# Shaping a nanobody against a PTS EIIA domain

The starting design is a 116-residue nanobody (VHH), and it has no dependable modelled position on its target, a PTS EIIA type-4 domain-containing protein from Lactobacillales. All structures and binding effects here come from prediction, not from laboratory tests.

Target: MNKYLIATHGELAKGIKSTIELFAGQEQPISYISAYTDGTKDLDEELNGFFDGLNDEDSAVIFTDLYGGSVNQKVSVMAAGRKNIFIITGFNLPVILETVLGQAKITQDFIESVIKKGKDNLKQVQLQSDIDENEQDFFE

Starting nanobody: QVQLVESGGGLVQPRGSLRLSCAASGFTGFPISTSWYRQAPGKEREMVSTILMLLGNTNYSDSVKGRFTISRDNAKNTVYLHMNSLKPEDTAVYYCNAVVMRKFPWGQGTQVTVSS

In silico complex, binder last:
């Protein structure tokens, strides 16, 4: 079974949850951790909760916001030595949406592909300078 | 509202090829994914292929891998299923389905018949 975690400094994970629910509804099997927010939850306890729920037959993708940040470091330590756990850090929204909504088997090849395509999707929008000033439709 | 219209079905000989089209029209949002399903008489509807519309990743059922290819043309708002090396067991009504802003519209289906 595929398992997903989005773990971030601050409320970013909560905001991403809102966006995922907008596109795909509220019944998505995704765990969210917004670390260092109101101070009532221990990050280690929340992470242990996710990892303790993983079976040997599960594949997991864990998204962290900042490479080398404390969330990424804790996730990396807890995932060490486990098979079928993939960590994607420094994500963008298309990478998350395609991974969690795609229903693909989670493999190393899939992870490499989604990252490569996600990098290509991070780009400067080119603004057309042309004669027709009444039309600006290059993005939503 | 997004509406999906399938086309391109027909009668074809074994080992033949066929291209199905799923044209999307209608209001706002954009698809996160578009999938082809098929249903043969007396059988349950089964997934054939999916394309993820944000980054273009694709997925195939084992029964069609290597023979079918899903693709898209964003300018025409159309997703294609290219079917090669067709077999009598590919005979079915083919449906497209999309995930769009909490909605899961289906097309009406197009018949594919592979003669024996």
């Amino acid at each position: 079974m595929n398992k997903y975690l989005i773990a971030t400094h601050g409320e970013l994970a909560k905001g991403i949850k809102s966006t995922i629910e907008l596109f795909a509804g509220q019944e998505q099997p995704i765990s969210y951790i917004s670390a260092y927010t109101d101070g009532t939850k221990d990050l280690d306890e929340e992470l242990n909760g996710f990892f303790d729920g993983l079976n040997d037959e599960d594949s997991a993708v864990i998204f962290t916001d900042l490479y080398g940040g404390s969330v990424n470091q804790k996730v990396s330590v807890m995932a060490a030595g486990r098979k079928n756990i993939f960590i994607i850090t420094g994500f963008n929204l298309p990478v998350i949406l395609e991974t969690v909504l795609g229903q693909a088997k989670i493999t190393q090849d899939f992870i490499e592909s989604v990252i490569k395509k996600g990098k290509d999707n991070l780009k400067q929008v080119q603004l057309q300078s042309d004669i027709d000033e009444n039309e600006q439709d290059f993005f939503e | 509202q997004v509406q999906l219209v399938e086309s391109g079905g027909g009668l074809v000989q074994p080992r033949g090829s066929l291209r199905l089209s799923c044209a999307a029209s209608g209001f706002t949002g954009f698809p996160i994914s578009t999938s082809w399903y098929r249903q043969a008489p007396g059988k349950e509807r089964e997934m054939v292929s999916t394309i993820l519309m944000l980054l273009g990743n694709t997925n195939y059922s084992d029964s069609v891998k290597g023979r079918f290819t899903i693709s898209r043309d964003n300018a025409k708002n159309t997703v294609y299923l290219h079917m090669n090396s067709l077999k009598p067991e590919d005979t079915a009504v083919y449906y497209c389905n999309a995930v769009v802003m909490r909605k899961f519209p289906w097309g009406q289906g197009t018949q594919v018949t592979v003669s024996s």

Numbering runs sequentially along each chain, without an antibody scheme. Every change is to the binder, and each mutant is built on and compared with the incumbent, the best design so far.

## L52K and M101L

L52 in CDR2 becomes lysine and M101 in CDR3 becomes leucine. Neither original residue has contacts we can trust.

For this mutant, binding to the target probably deteriorates. It too lacks a reliable placement, so contacts offer no explanation. The starting design remains the incumbent.

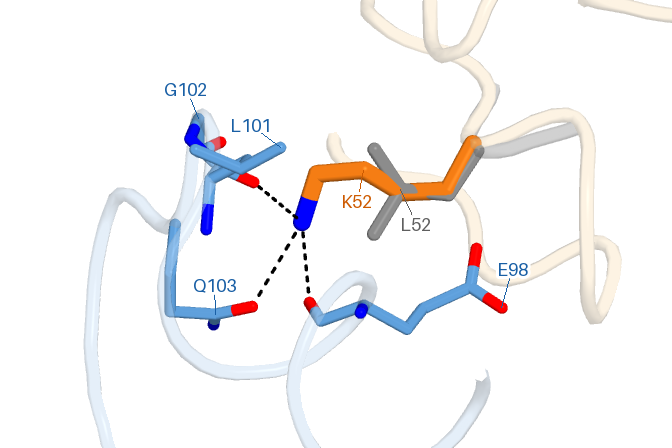
L52K beside target E98, L101, G102 and Q103, with the old side chain gray, the new one orange and target residues blue. Here and below, any dashes link polar atoms that lie close in one sampled model; the text counts only contacts that most of the models share.

## S33I and N57T

S33 in CDR1 becomes isoleucine and N57 in CDR2 becomes threonine, again with no known partners beforehand.

The binder with both changes is a stronger predicted hit, and becomes the incumbent. An interface now emerges: I33 rests against target L101, while T57 hydrogen-bonds to target E98 through both backbone and side chain. A nonpolar contact plus a hydroxyl for the carboxylate plausibly anchors the nanobody, though we cannot divide the credit.

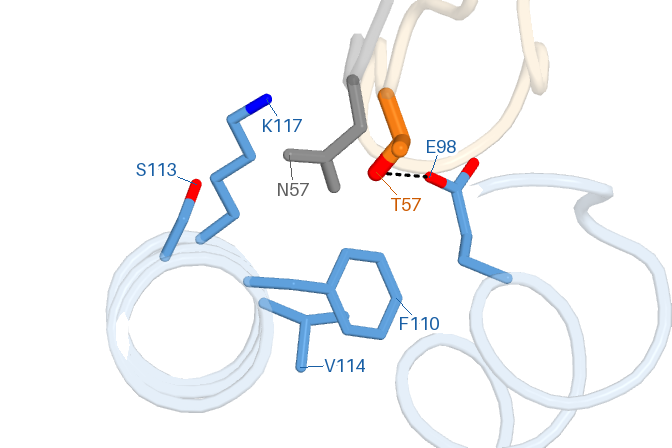
N57T with target E98, F110, S113, V114 and K117.

## G56D and F104Y

G56 in CDR2 grazes target E98 and K117, and F104 in CDR3 grazes target A24.

If G56D and F104Y are made, binding is likely to be comparable, so neither is kept. D56 stays just as peripheral, and the Y104 hydrogen bond to the backbone of target A24 brings no evident net benefit.

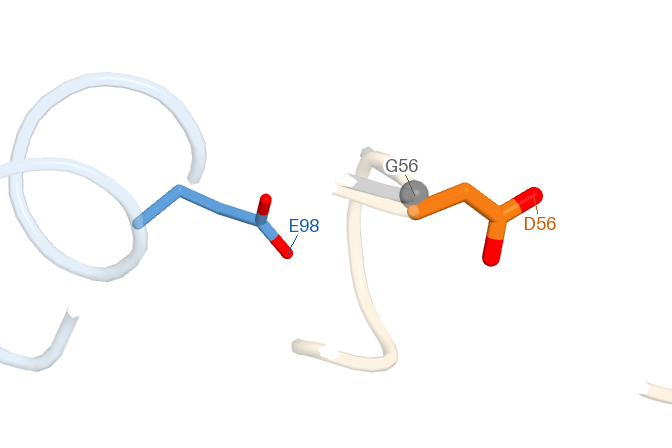
G56D with target E98.

## M101I

The binder's M101 lies against target L22 and F23, two hydrophobic residues on a helix. Isoleucine keeps that character in a shorter, branched shape.

Predicted binding after M101I is reduced, and the mutant is dropped. It has no reliable placement, which leaves the cause unclear, but hydrophobicity alone seems insufficient here.

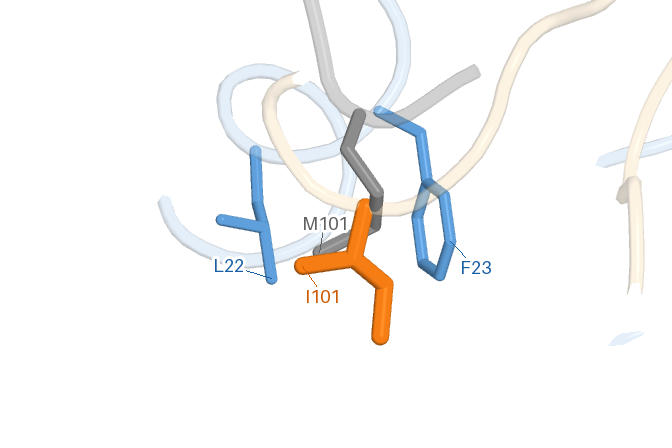
M101I with target L22 and F23.

## L55F and R102Y

L55 in CDR2 nestles among target P94, E98, K117, G118 and N121, and its backbone hydrogen-bonds to E98. R102 in CDR3 lies along target E21 and L22, bonding to the backbones of E21 and F23.

For the L55F and R102Y mutant, binding probably weakens, and the incumbent stands. The model no longer settles on an arrangement. A ring may crowd the leucine's niche, or tyrosine may fail to replace arginine's contacts.

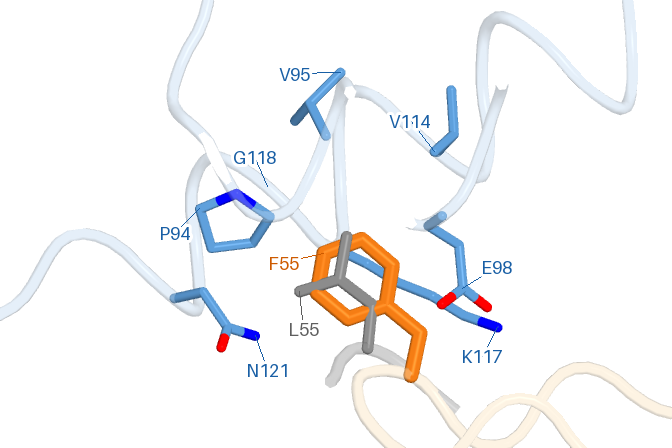
L55F with target P94, V95, E98, V114, K117, G118 and N121.

## I32G and L55Y

I32 in CDR1 leans on target F23, and L55 occupies its niche around target P94, E98 and K117.

With I32G and L55Y, the binder is a far weaker predicted hit and is discarded. Its placement is uncertain. Glycine removes a hydrophobic side chain while tyrosine adds bulk in a well-surrounded spot, and either could be responsible.

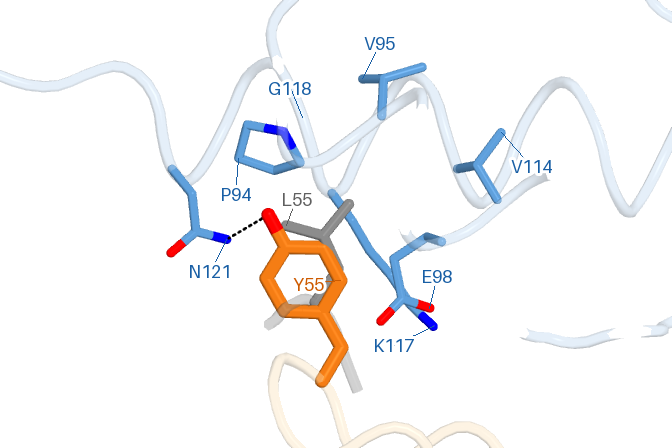
L55Y with target P94, V95, E98, V114, K117, G118 and N121.

## F30I and F104N

F30 in CDR1 only brushes target F23, as F104 does target A24.

If both are replaced, binding is expected to be similar, and the incumbent is retained. Neither I30 nor N104 holds a consistent contact, suggesting that the two rings contribute little at this stage.

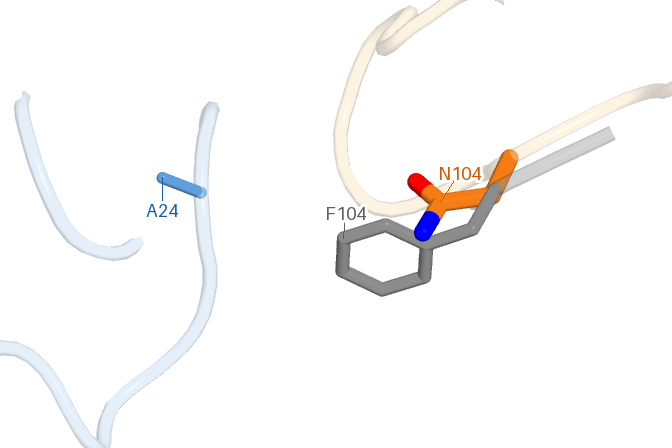
F104N with target A24.

## V100L and M101P

In CDR3, V100 skims target F23 and M101 covers target L22 and F23.

Modelled binding after V100L and M101P is improved, giving a new incumbent. L100 lightly touches both target residues, and P101 and the binder's V99 now sit against F23. In CDR2, G56 and T57 gain contacts with target E98 as L54 loses its own, and R102 gives up its bond to target E21. Proline may usefully stiffen CDR3, but its effect is not separated from V100L.

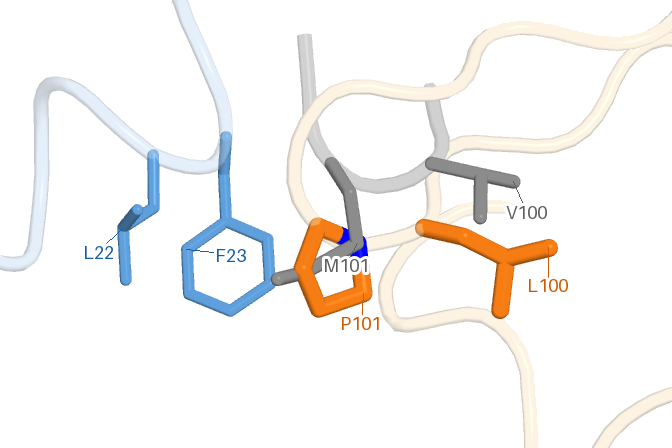
M101P and V100L with target L22 and F23.

## L52D and L55Y

The binder's L52 presses against target E98, L101 and G102. L55 still fills its niche and bonds to E98.

For the L52D and L55Y mutant, binding probably deteriorates sharply, so both changes are rejected. No dependable pose remains. Aspartate could repel target E98, but tyrosine at 55 has already appeared in another large predicted loss.

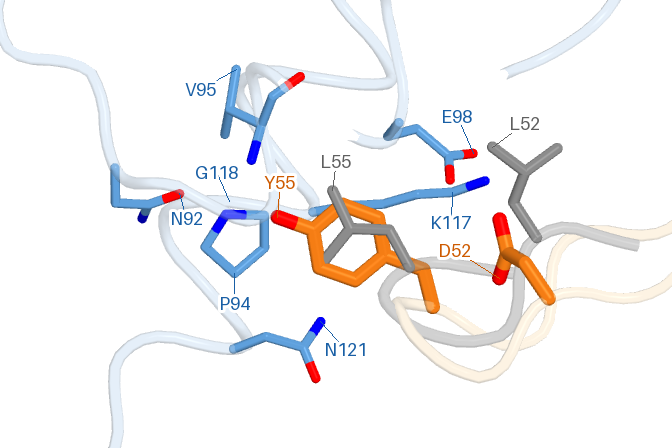
L55Y and L52D with target N92, P94, V95, E98, K117, G118 and N121.

## L52I and L54H

L52 meets target E98, L101 and G102, while its CDR2 neighbor L54 lies on target P94 and L97.

The binder with L52I and L54H is a much weaker predicted hit and is set aside. It cannot be placed with confidence. Isoleucine's branch near the backbone may fit poorly, or polar histidine may be ill suited to a nonpolar patch.

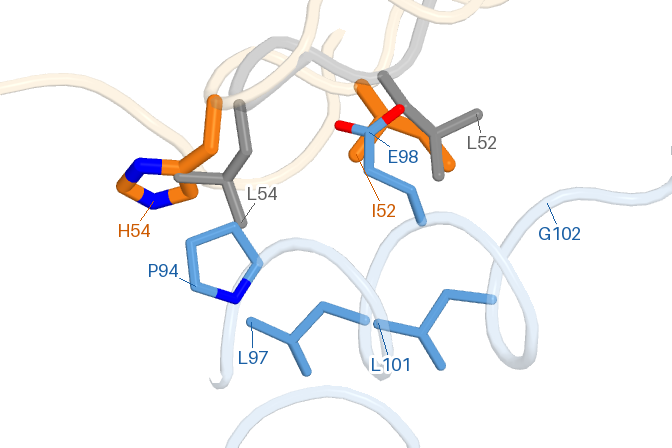
L52I and L54H with target P94, L97, E98, L101 and G102.

## L52E and F104L

L52 again starts against target E98, L101 and G102. In this incumbent, F104 rests on target F23.

If L52E and F104L are made, binding is likely to be far poorer, and the incumbent holds. The pose becomes unreliable. As with aspartate, a negative charge beside target E98 is a plausible cause, although losing the ring at 104 may contribute.

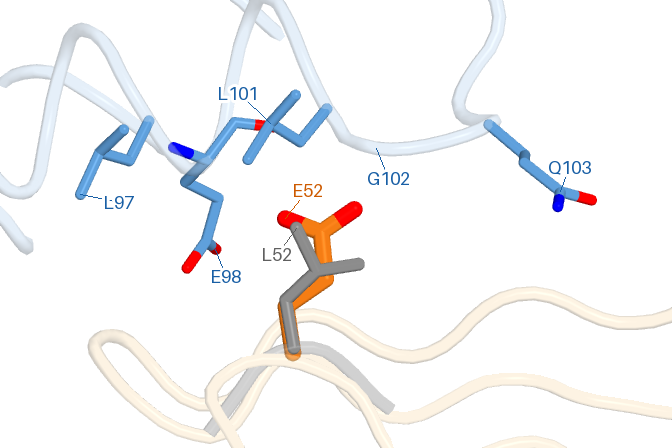
L52E with target L97, E98, L101, G102 and Q103.

## L52G

Here L52 alone changes, losing the side chain that touches target E98, L101 and G102.

Predicted binding after L52G is improved, and this mutant takes over. G52 hardly reaches E98, but the backbones of M53 and L54 now hydrogen-bond to it, and framework Y37 bonds to target Q103. G56 loses its bond to E98, and T57 its packing there. Glycine probably gives CDR2 the room or flexibility to settle differently, which fits the poor showing of every mutant with another substitution at 52.

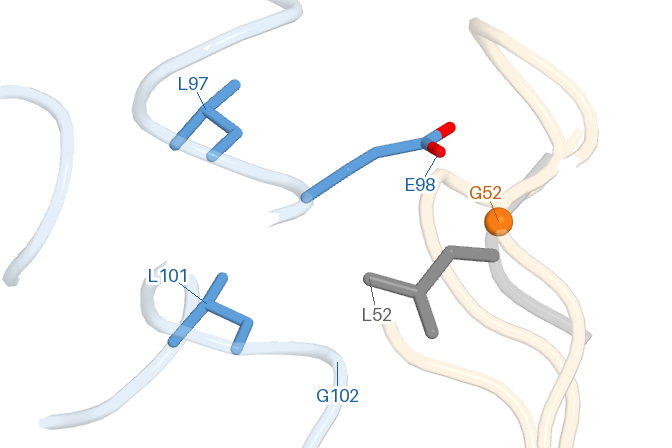
L52G with target L97, E98, L101 and G102.

## I32V, M53L, V99I and F104N

The binder's I32, V99 and F104 all contact target F23, with F104 also reaching A24. M53 bonds to target E98 through its backbone.

For this mutant, binding probably improves, and all four changes are carried forward. V32 spans target F23 and L97, I99 stays on F23, L53 keeps the backbone bond, and N104 bonds to the backbone of F23. I33 also gains contact with target E98, and framework M47 with target Q103. A closer fit around F23 is plausible, but no single change can claim the gain.

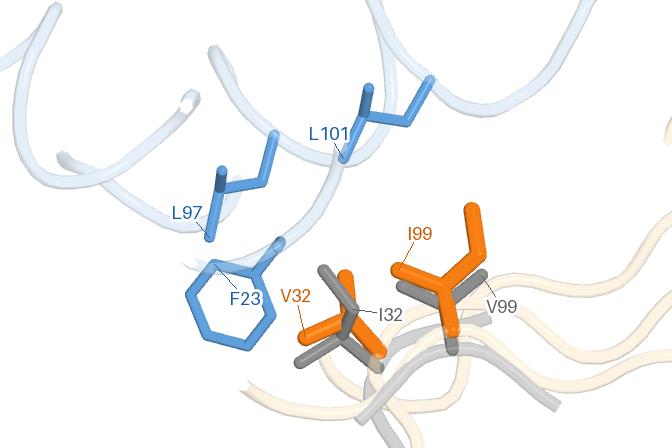
I32V and V99I with target F23, L97 and L101.

## I33H and L55N

I33 lies against target E98 and L101. L55 touches target P94, V95, E98, K117, G118 and N121, with its backbone bonded to E98.

With I33H and L55N, the binder is a far weaker predicted hit and is not kept. H33 bonds to E98 and reaches target G102, but N55 only grazes target K117 and D120. L54 shifts onto K117 and N121, and N59 bonds to the backbone of target Q103, while T50 loses G102 and L53 loses E98. The new bonds apparently cannot offset a rearranged CDR2.

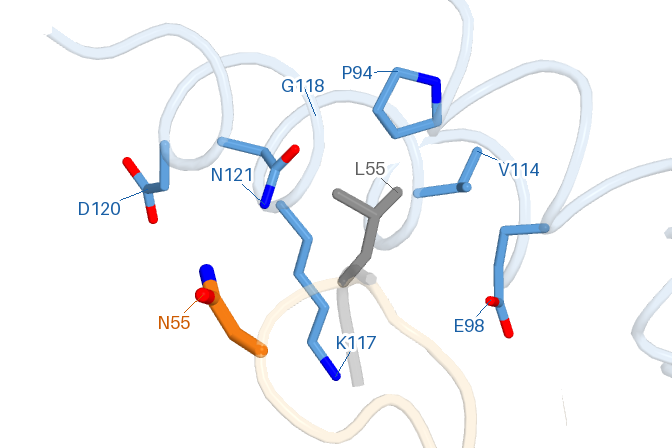
L55N with target P94, E98, V114, K117, G118, D120 and N121.

## I33H

Now I33, which contacts target E98 and L101, is replaced on its own.

If I33H is made, binding is likely to be much poorer, so isoleucine stays. H33 touches target E98, L101 and G102, but M47 loses target Q103 and T50 loses its bond to the backbone of G102. The ring may wedge these neighbors away. Since I33H suffices for a large predicted loss, the previous mutant cannot tell us what L55N costs.

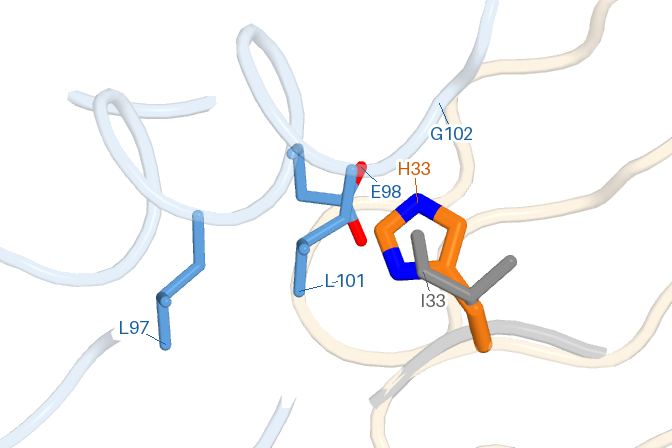
I33H with target L97, E98, L101 and G102.

## P101T

The binder's P101 sits against target L22 and F23.

Predicted binding after P101T is about the same, and proline is retained. T101 keeps only the L22 contact, so proline's rigidity seems dispensable. Threonine branches much like the unfavorable isoleucine, so compact size may matter more than branching, although those mutants had different backgrounds.

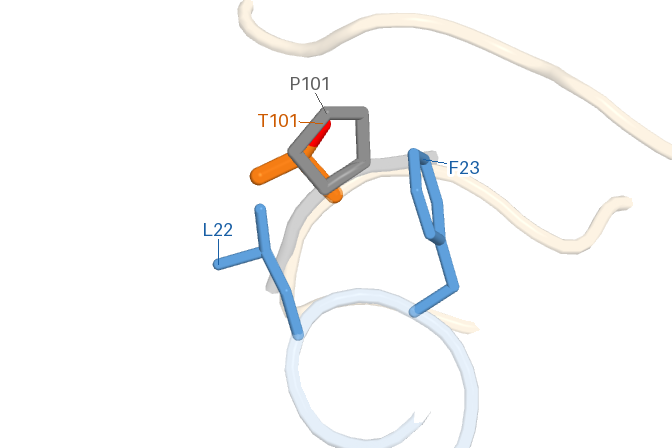
P101T with target L22 and F23.

## V32T and L55P

V32 contacts target F23 and L97, while L55 fills its niche and bonds to target E98.

For the V32T and L55P mutant, binding probably falls steeply, and the incumbent stays. T32 keeps both partners, but P55 merely brushes target K117 and N121. L54 moves toward the vacated site, and I33, M47 and T50 lose packing. Proline has no backbone NH to offer E98, making it the likelier cause, though it is not tested alone.

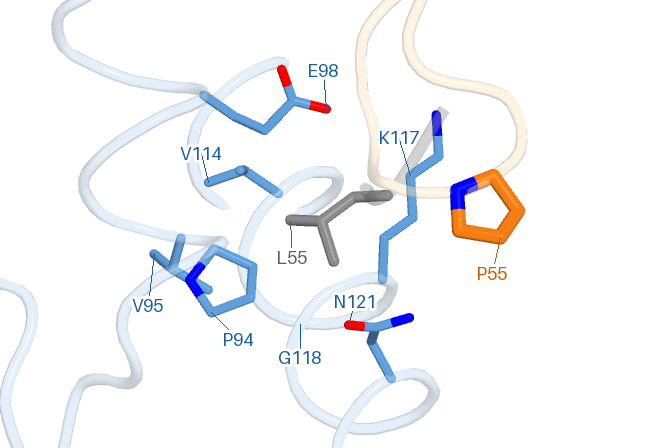
L55P with target P94, V95, E98, V114, K117, G118 and N121.

## L53N

L53 in CDR2 engages target E98 only through a backbone hydrogen bond.

The binder with L53N is a comparable predicted hit, so leucine remains. N53 makes the same bond, as methionine did earlier, suggesting that the side chain matters little here.

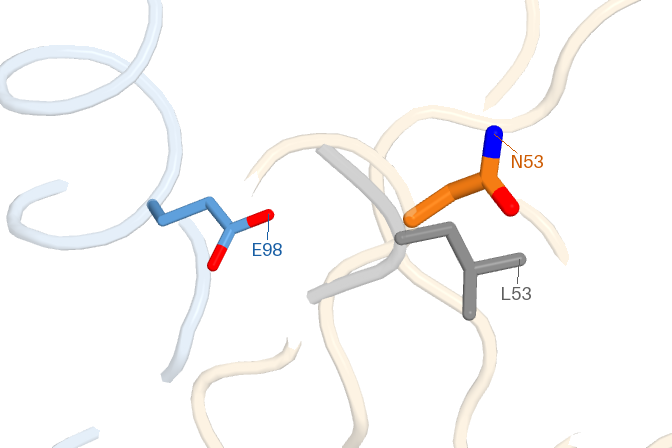
L53N with target E98.

## The resulting design

The best design carries I32V, S33I, L52G, M53L, N57T, V99I, V100L, M101P and F104N. Its interface is modelled with confidence, and its predicted binding is far better than that of the start.

Final nanobody: QVQLVESGGGLVQPRGSLRLSCAASGFTGFPVITSWYRQAPGKEREMVSTIGLLLGTTNYSDSVKGRFTISRDNAKNTVYLHMNSLKPEDTAVYYCNAILPRKNPWGQGTQVTVSS

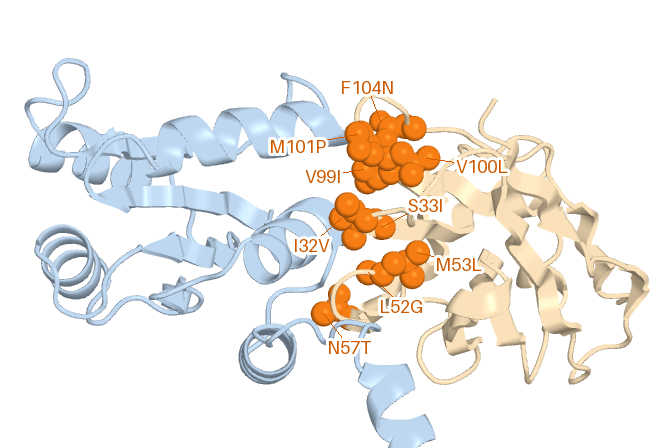
The whole final complex, with the target pale blue, the binder pale orange and side chains that differ from the start as orange spheres.

## What this target wants

The predictions favor a CDR2 that surrounds target E98 with hydrogen bonds, from the backbones of binder residues 53, 54, 55 and 57 and the T57 hydroxyl. Glycine at 52 seems to permit this, while 53 tolerates varied side chains. Leucines at 54 and 55 cover the helical surface around target P94, L97, K117 and G118. Every mutant replacing either has worse predicted binding, though always with a second change present.

The predictions also favor modest aliphatic side chains on the target's hydrophobic residues: V32 and I99 against F23, I33 against L101, and compact proline or threonine at 101 against L22. The binder's R102 and N104 bond to the target backbone at L22 and F23, while Y37, M47, T50 and N59 hold the stretch from target G102 to A104.

The clearest things to avoid are histidine at 33 and isoleucine at 101, each unfavorable alone in the predictions. Paired changes also argue, less firmly, against charged or branched replacements at 52 and aromatic residues or proline at 55.